Engineer: The target is a bacterial acylphosphatase: MKRAHIWVSGKVQGVFYRATAKEIAKRLRLKGWVRNLPDGRVEIVAEGDEDALRAFVDWCWEGPPLARVEDVKVVWEEATGEFDDFYVRY

The starting binder is a nanobody: EVQLLESGGGEVQPGGSLRLSCAASGFTIRLKIMSWYRQAPGKQREWVSTIVAADYTYYAESVKGRFTISRDNAKNTLYLQMSSLRAEDTAVYYCAKSVISGGYGYGGEKYYYWGQGTLVTVKP

How does it sit?

Analyst: Numbering each chain sequentially, the binder's CDR2 lies against target helices around Arg27 and Trp59 and reaches the loop holding Pro65. CDR1 meets target Ala55, Asp58 and Glu62, while CDR3 extends past target Trp61 to a strand. Every structure and effect on binding here is a computer prediction, not a measurement.

Engineer: Call the best design so far the parent. Y58V replaces binder Tyr58, which hydrogen-bonds to target Trp59 and the Gly63 backbone and rests on Pro64 and Pro65. Which binds more strongly, variant or parent?

Analyst: The parent, by a wide predicted margin. Valine retains only target Pro65, probably because it lacks tyrosine's reach and hydroxyl.

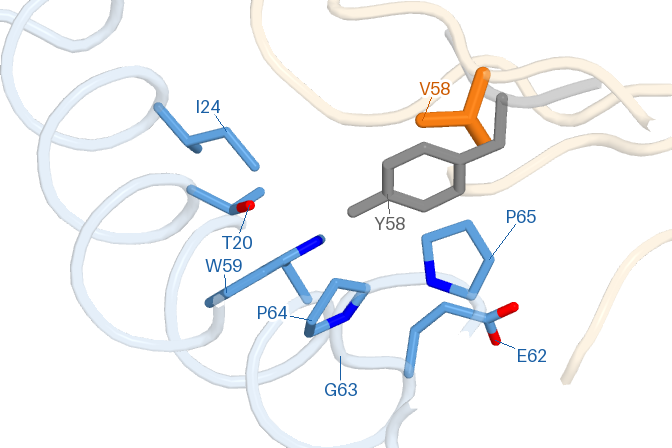
Y58V beside target Trp59, Gly63 and Pro65, with the old side chain gray, the new one orange and target residues blue. Throughout, dashed lines are the polar contacts of just the one model drawn; the text follows the consensus of the predictions, so the two can differ.

Engineer: Binder Val52 rests on target Trp59, and binder Gly103 grazes target Trp61. Would V52M+G103R strengthen the grip?

Analyst: No, the predicted grip is far weaker. No reliable pose emerges, so contacts cannot show which mutation is responsible.

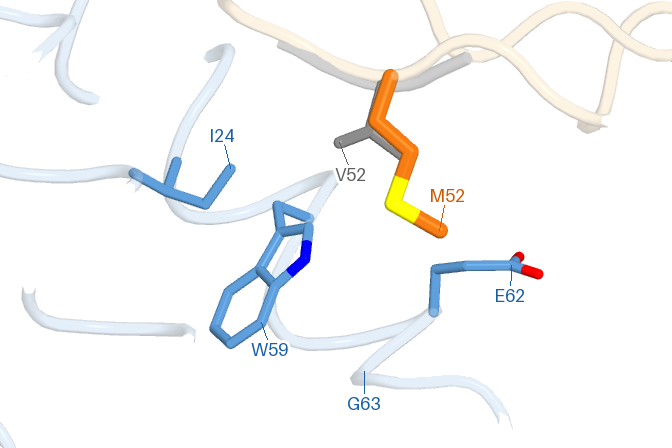
V52M beside target Ile24 and Trp59.

Engineer: Y58Q+Y104F changes the binder's hydrogen-bonding Tyr58 and its Tyr104, which lies on target Val57 and Val74. Does association weaken or strengthen?

Analyst: It is predicted to weaken. Glutamine holds only target Pro65, and phenylalanine merely brushes target Arg54. The losses at either position could explain it.

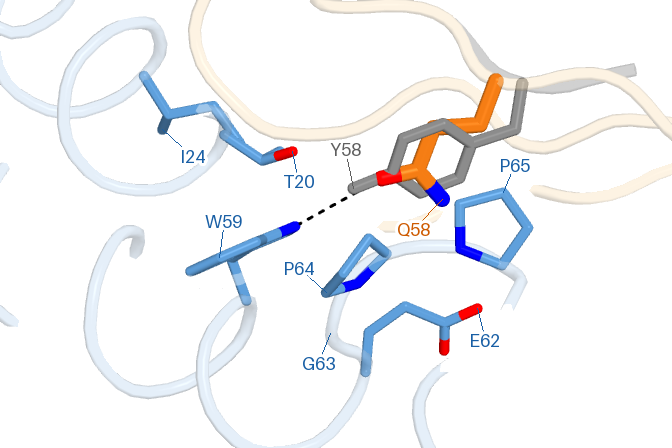
Y58Q beside target Trp59, Gly63 and Pro65.

Engineer: Binder Ala54 touches target Arg27 and Leu28, its backbone hydrogen-bonding to that arginine. Binder Gly107 grazes target Asp71. After A54G+G107R, is binding more or less avid?

Analyst: More avid, as modelled, and this becomes the parent. Binder Gly54 keeps the backbone bond and Asp55 adds its own to target Arg27, though binder Tyr104 leaves target Val74. Glycine may let the turn settle, or the new arginine may suit the acidic target Glu70 and Asp71, which it skims.

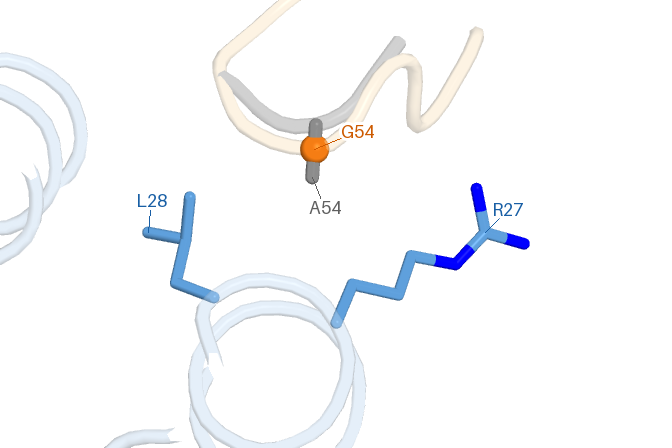
A54G beside target Arg27 and Leu28.

Engineer: Binder Ala53 nestles against target Leu28 and Ala55. How is binding affected by A53Y?

Analyst: Very negatively in the prediction, with no dependable pose. The ring is probably too large for the space between these helices.

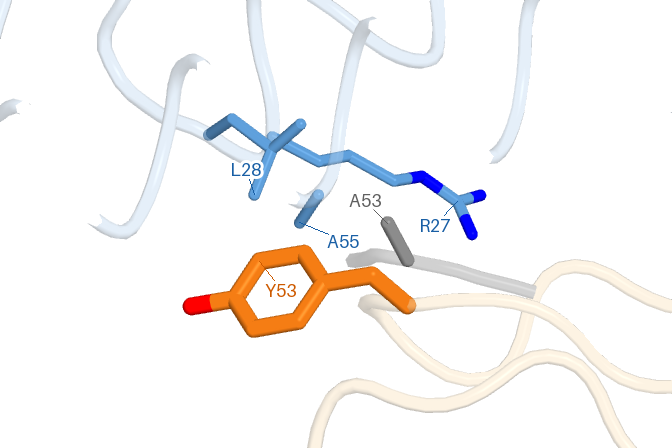
A53Y beside target Leu28 and Ala55.

Engineer: Binder Ile29 has no lasting target contact. How does I29L rank against the parent?

Analyst: They are predicted to be about equivalent, so the parent stays. Leucine also makes no lasting contact, which likely explains it.

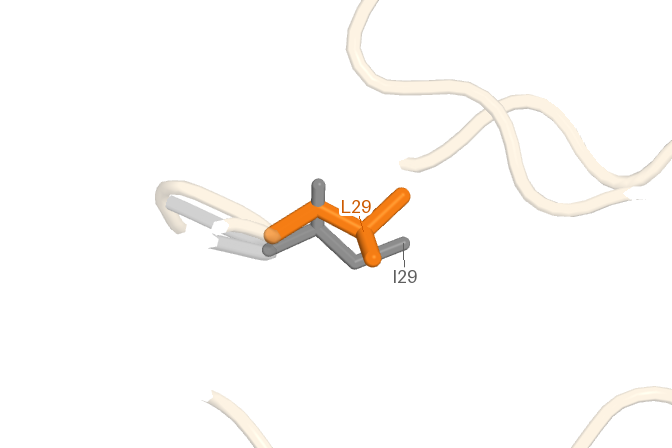
I29L, with no target residue close enough to draw.

Engineer: Binder Gly54 bonds through its backbone to target Arg27, and binder Ile100 leans on target Trp61. Would G54E+I100P tighten the grip?

Analyst: No, the modelled grip weakens greatly. The pose shifts, glutamate only grazes target Arg27, and proline loses Trp61. Binder Asp55 trades its backbone bond for a salt bridge to target Arg27, while binder Tyr58 loses its bond to target Gly63. Either mutation could distort its loop.

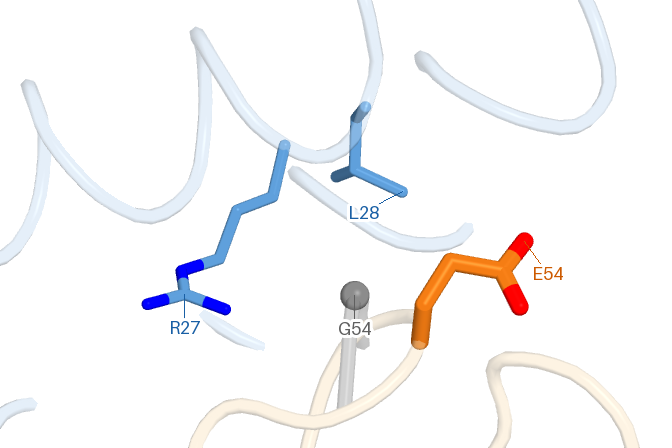
G54E beside target Arg27 and Leu28.

Engineer: Binder Tyr104 has no consistent contact at this point. Does Y104R weaken or strengthen association?

Analyst: Neither appreciably, by prediction, so the parent stays. Arginine finds no steady partner either, suggesting its charge adds little here.

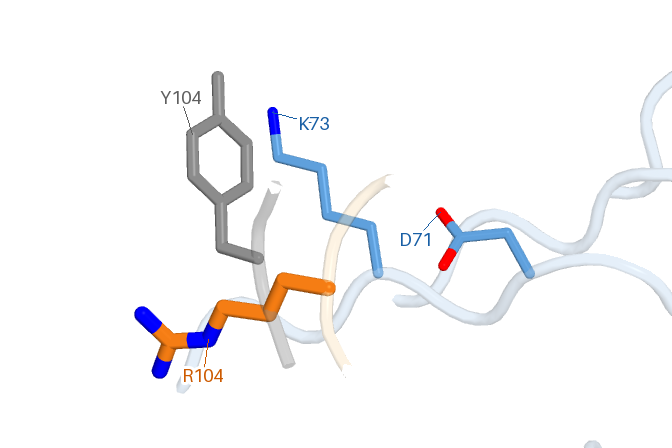
Y104R beside target Asp71 and Lys73.

Engineer: Binder Ala53 still meets target Leu28 and Ala55, while binder Glu109 has no stable contact. Is A53P+E109R more or less avid?

Analyst: More avid, the prediction says, making it the parent. Proline keeps alanine's contacts, and arginine gains no stable ones, so contacts don't explain the gain. Proline may stiffen the turn, or the charge reversal may suit the target's acidic patch.

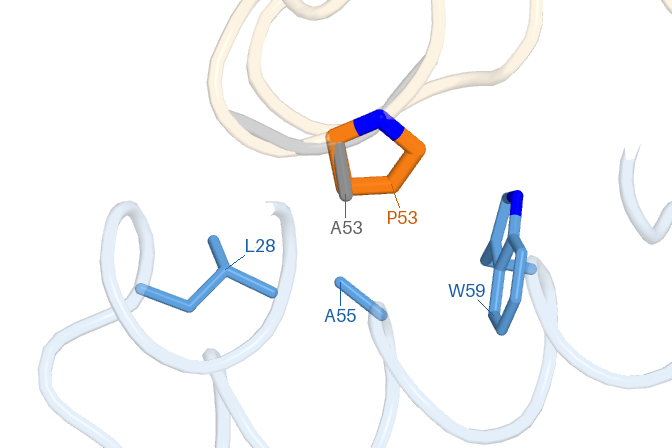
A53P beside target Leu28, Ala55 and Trp59.

Engineer: Binder Ile33 sits on target Asp58 and Glu62, and binder Tyr104 now touches target Val57. How does I33V+Y104P affect binding?

Analyst: Negatively, as computed. The shorter valine loses target Asp58 and the new proline loses Val57, although binder Pro53 gains target Trp59. Either loss might matter.

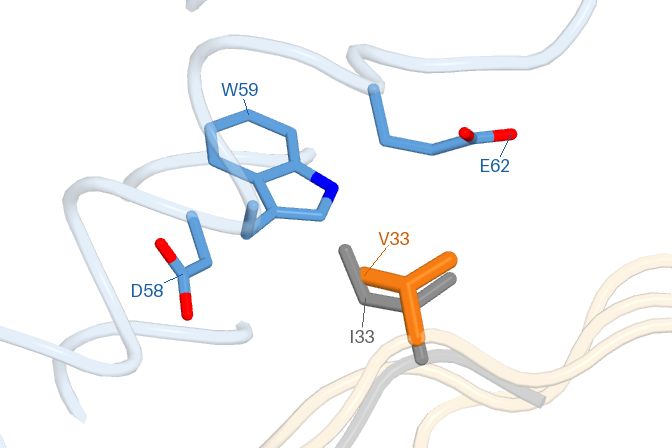
I33V beside target Asp58 and Glu62.

Engineer: Binder Pro53 meets target Leu28 and Ala55, and binder Tyr56 spans target Thr20, Glu23, Ile24 and Arg27. Which binds more strongly, P53F+Y56I or the parent?

Analyst: The parent is predicted to be far stronger. The variant has no trustworthy pose. Phenylalanine may crowd the helices, and isoleucine may cover less surface than tyrosine.

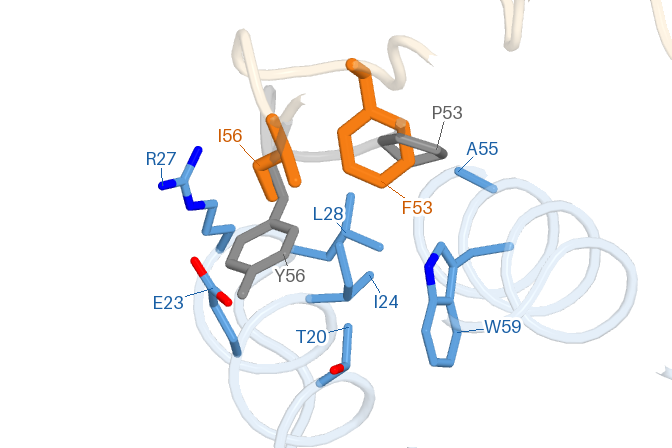
P53F+Y56I beside target Thr20, Ile24, Arg27 and Leu28.

Engineer: P53L+G108V changes that same proline and binder Gly108, which brushes target Trp61. Would it strengthen the grip?

Analyst: No, the expected grip is much weaker. Leucine adds target Ile24 and Trp59, and valine meets target Trp61 and Glu70. Yet binder Ile33 loses target Asp58, and binder Tyr58 its bond to target Gly63. Added bulk may pry established contacts apart.

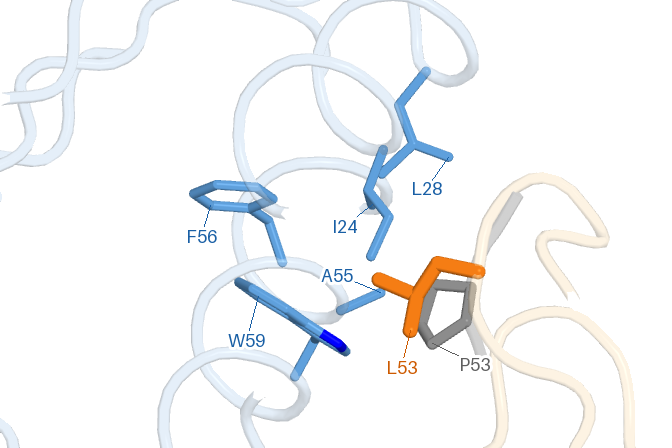
P53L beside target Ile24, Leu28 and Trp59.

Engineer: P53Y+D55Y replaces the proline again, plus binder Asp55, whose backbone bonds to target Arg27. Does association weaken or strengthen?

Analyst: It weakens sharply in the prediction. Binder Tyr53 hydrogen-bonds to the target's Ala55 backbone, among other gains, but the backbone bonds to target Arg27 vanish, and binder Leu31 and Trp47 lose contacts. The enlarged turn probably seats poorly.

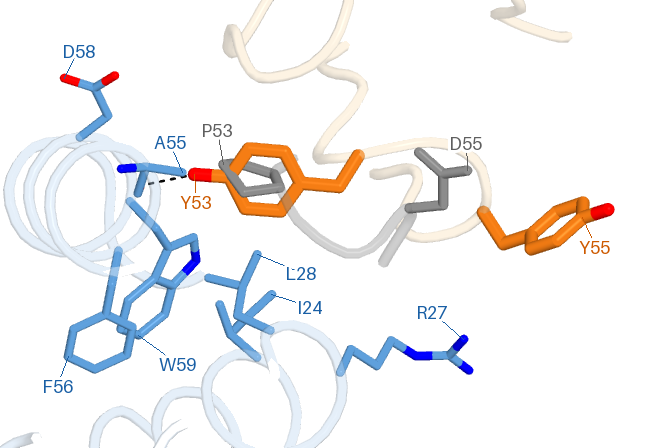
P53Y+D55Y beside target Arg27, Leu28 and Ala55.

Engineer: Binder Gly54 bonds to target Arg27, and binder Arg107 skims target Asp71. After G54E+R107K, is binding more or less avid?

Analyst: Far less avid, as modelled. Glutamate keeps the bond and touches target Arg27 and Leu28, while lysine stays peripheral. However, binder Val52, Asp55 and Tyr56 all lose contacts, suggesting that glutamate unsettles CDR2, though lysine may contribute.

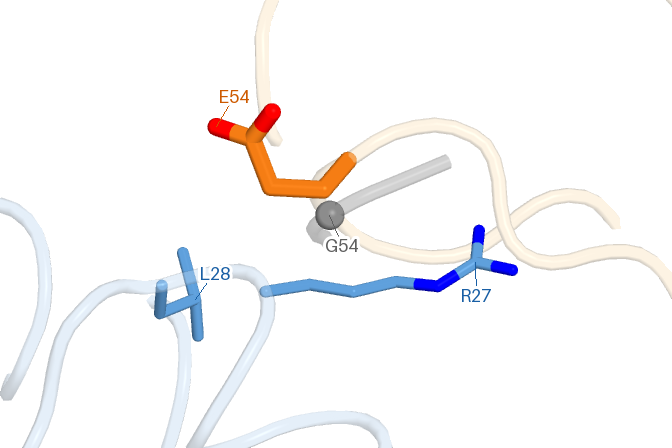
G54E beside target Arg27 and Leu28.

Engineer: Binder Tyr58 bonds to target Trp59 and Gly63, and binder Gly108 grazes target Trp61. How is binding affected by Y58L+G108Y?

Analyst: Very negatively, by prediction. Leucine keeps only target Pro65, the new tyrosine rests on Trp61, and binder Ile33 leaves target Asp58. Missing hydrogen bonds and crowding are both plausible causes.

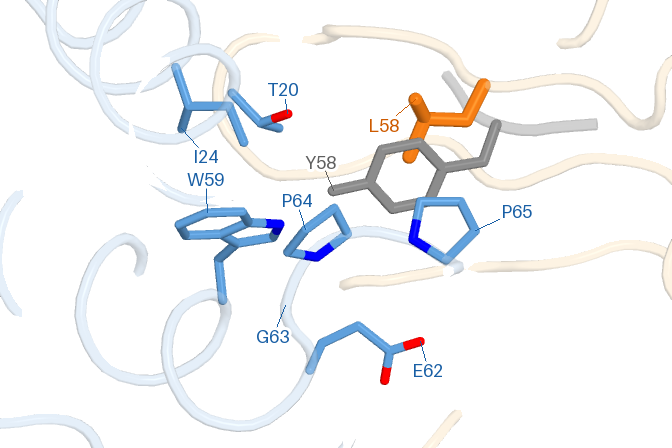
Y58L beside target Trp59, Gly63 and Pro65.

Engineer: Y58I+I100F changes that same Tyr58 and binder Ile100, which lies on target Trp61. How does it rank?

Analyst: The parent is predicted to bind more strongly. Phenylalanine adds target Glu62, but isoleucine retains only Pro65, the pose shifts, and binder Trp47 loses contact. The added ring apparently cannot offset the losses.

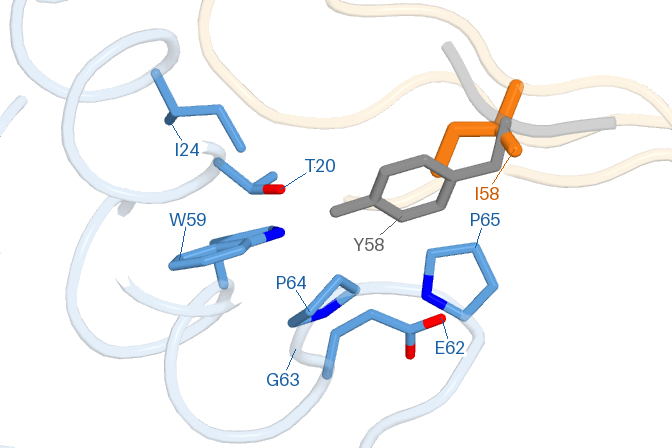
Y58I beside target Trp59, Gly63 and Pro65.

Engineer: Binder Ser98 hardly reaches target Glu62. Would S98R strengthen the grip?

Analyst: Yes, predicted binding strengthens, and this becomes the parent. The long, positive arginine forms a salt bridge with target Glu62, the likely reason. Binder Ile100 also gains target Asp58, and binder Arg107 settles on target Glu70.

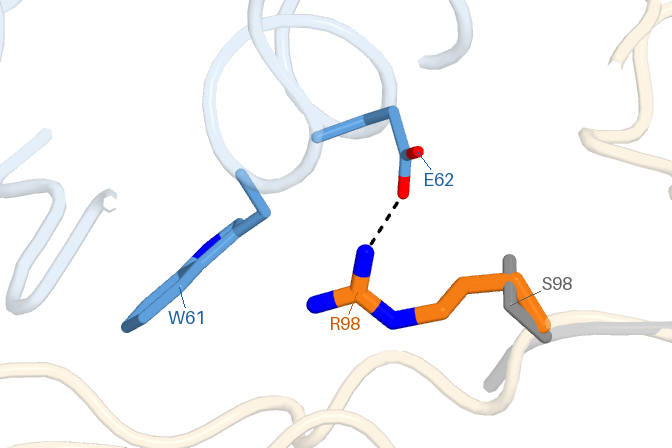
S98R beside target Trp61 and Glu62.

Engineer: Binder Gly108 now skims target Val69 and Glu70. Does G108L weaken or strengthen association?

Analyst: It greatly weakens the computed association. Leucine reaches target Trp61, but binder Ile33 and Ile100 lose target Asp58, and binder Arg107 loses target Glu70. The loop probably needs glycine's small size or flexibility.

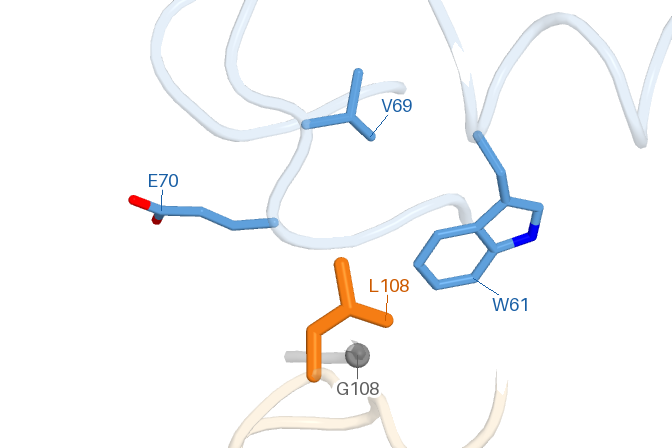
G108L beside target Trp61, Val69 and Glu70.

Engineer: Binder Gly54 bonds to target Arg27, and binder Tyr104 now brushes target Asp71 and Val72. Is G54F+Y104D more or less avid?

Analyst: Far less avid, by prediction, with no credible pose to inspect. Phenylalanine may obstruct the turn, or aspartate may repel target Asp71.

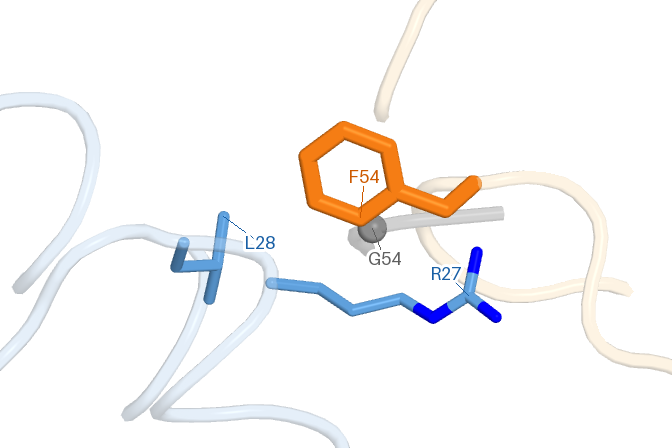
G54F beside target Arg27 and Leu28.

Engineer: Which design is best overall?

Analyst: The one carrying A53P+A54G+S98R+G107R+E109R, with a confidently modelled interface and far better predicted binding than the start: EVQLLESGGGEVQPGGSLRLSCAASGFTIRLKIMSWYRQAPGKQREWVSTIVPGDYTYYAESVKGRFTISRDNAKNTLYLQMSSLRAEDTAVYYCAKRVISGGYGYRGRKYYYWGQGTLVTVKP

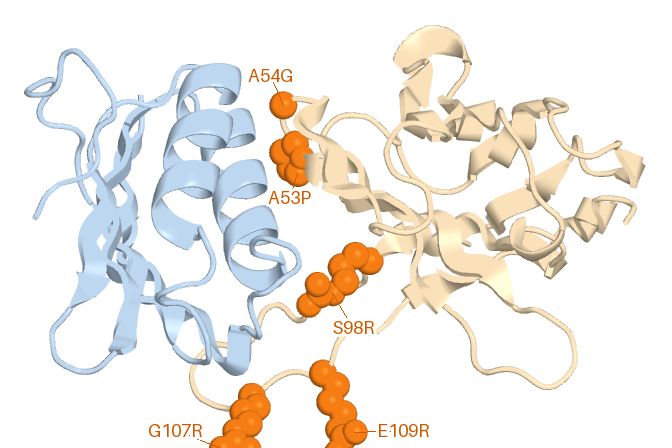
The final complex, target pale blue and binder pale orange, with side chains that differ from the start as orange spheres.

Engineer: What does this target want from a binder?

Analyst: The predictions favor a compact CDR2 turn, with binder Pro53 against target Leu28 and Ala55, and the binder's Gly54 and Asp55 backbones bonding to target Arg27. They favor keeping binder Tyr58 for its hydrogen bonds to target Trp59 and Gly63, with aromatic Tyr56 and hydrophobic Ile33, Val52 and Ile100 covering the helices, though those were only changed alongside other mutations.

They also favor a positive CDR3, with binder Arg98 and Lys110 pairing with target Glu62, and binder Arg107 near target Glu70. Of the retained mutations, only S98R shows its benefit alone. They disfavor bulk at binder positions 53, 54 and 108, and smaller replacements for Tyr58. Extra contacts tend not to help when they displace established ones.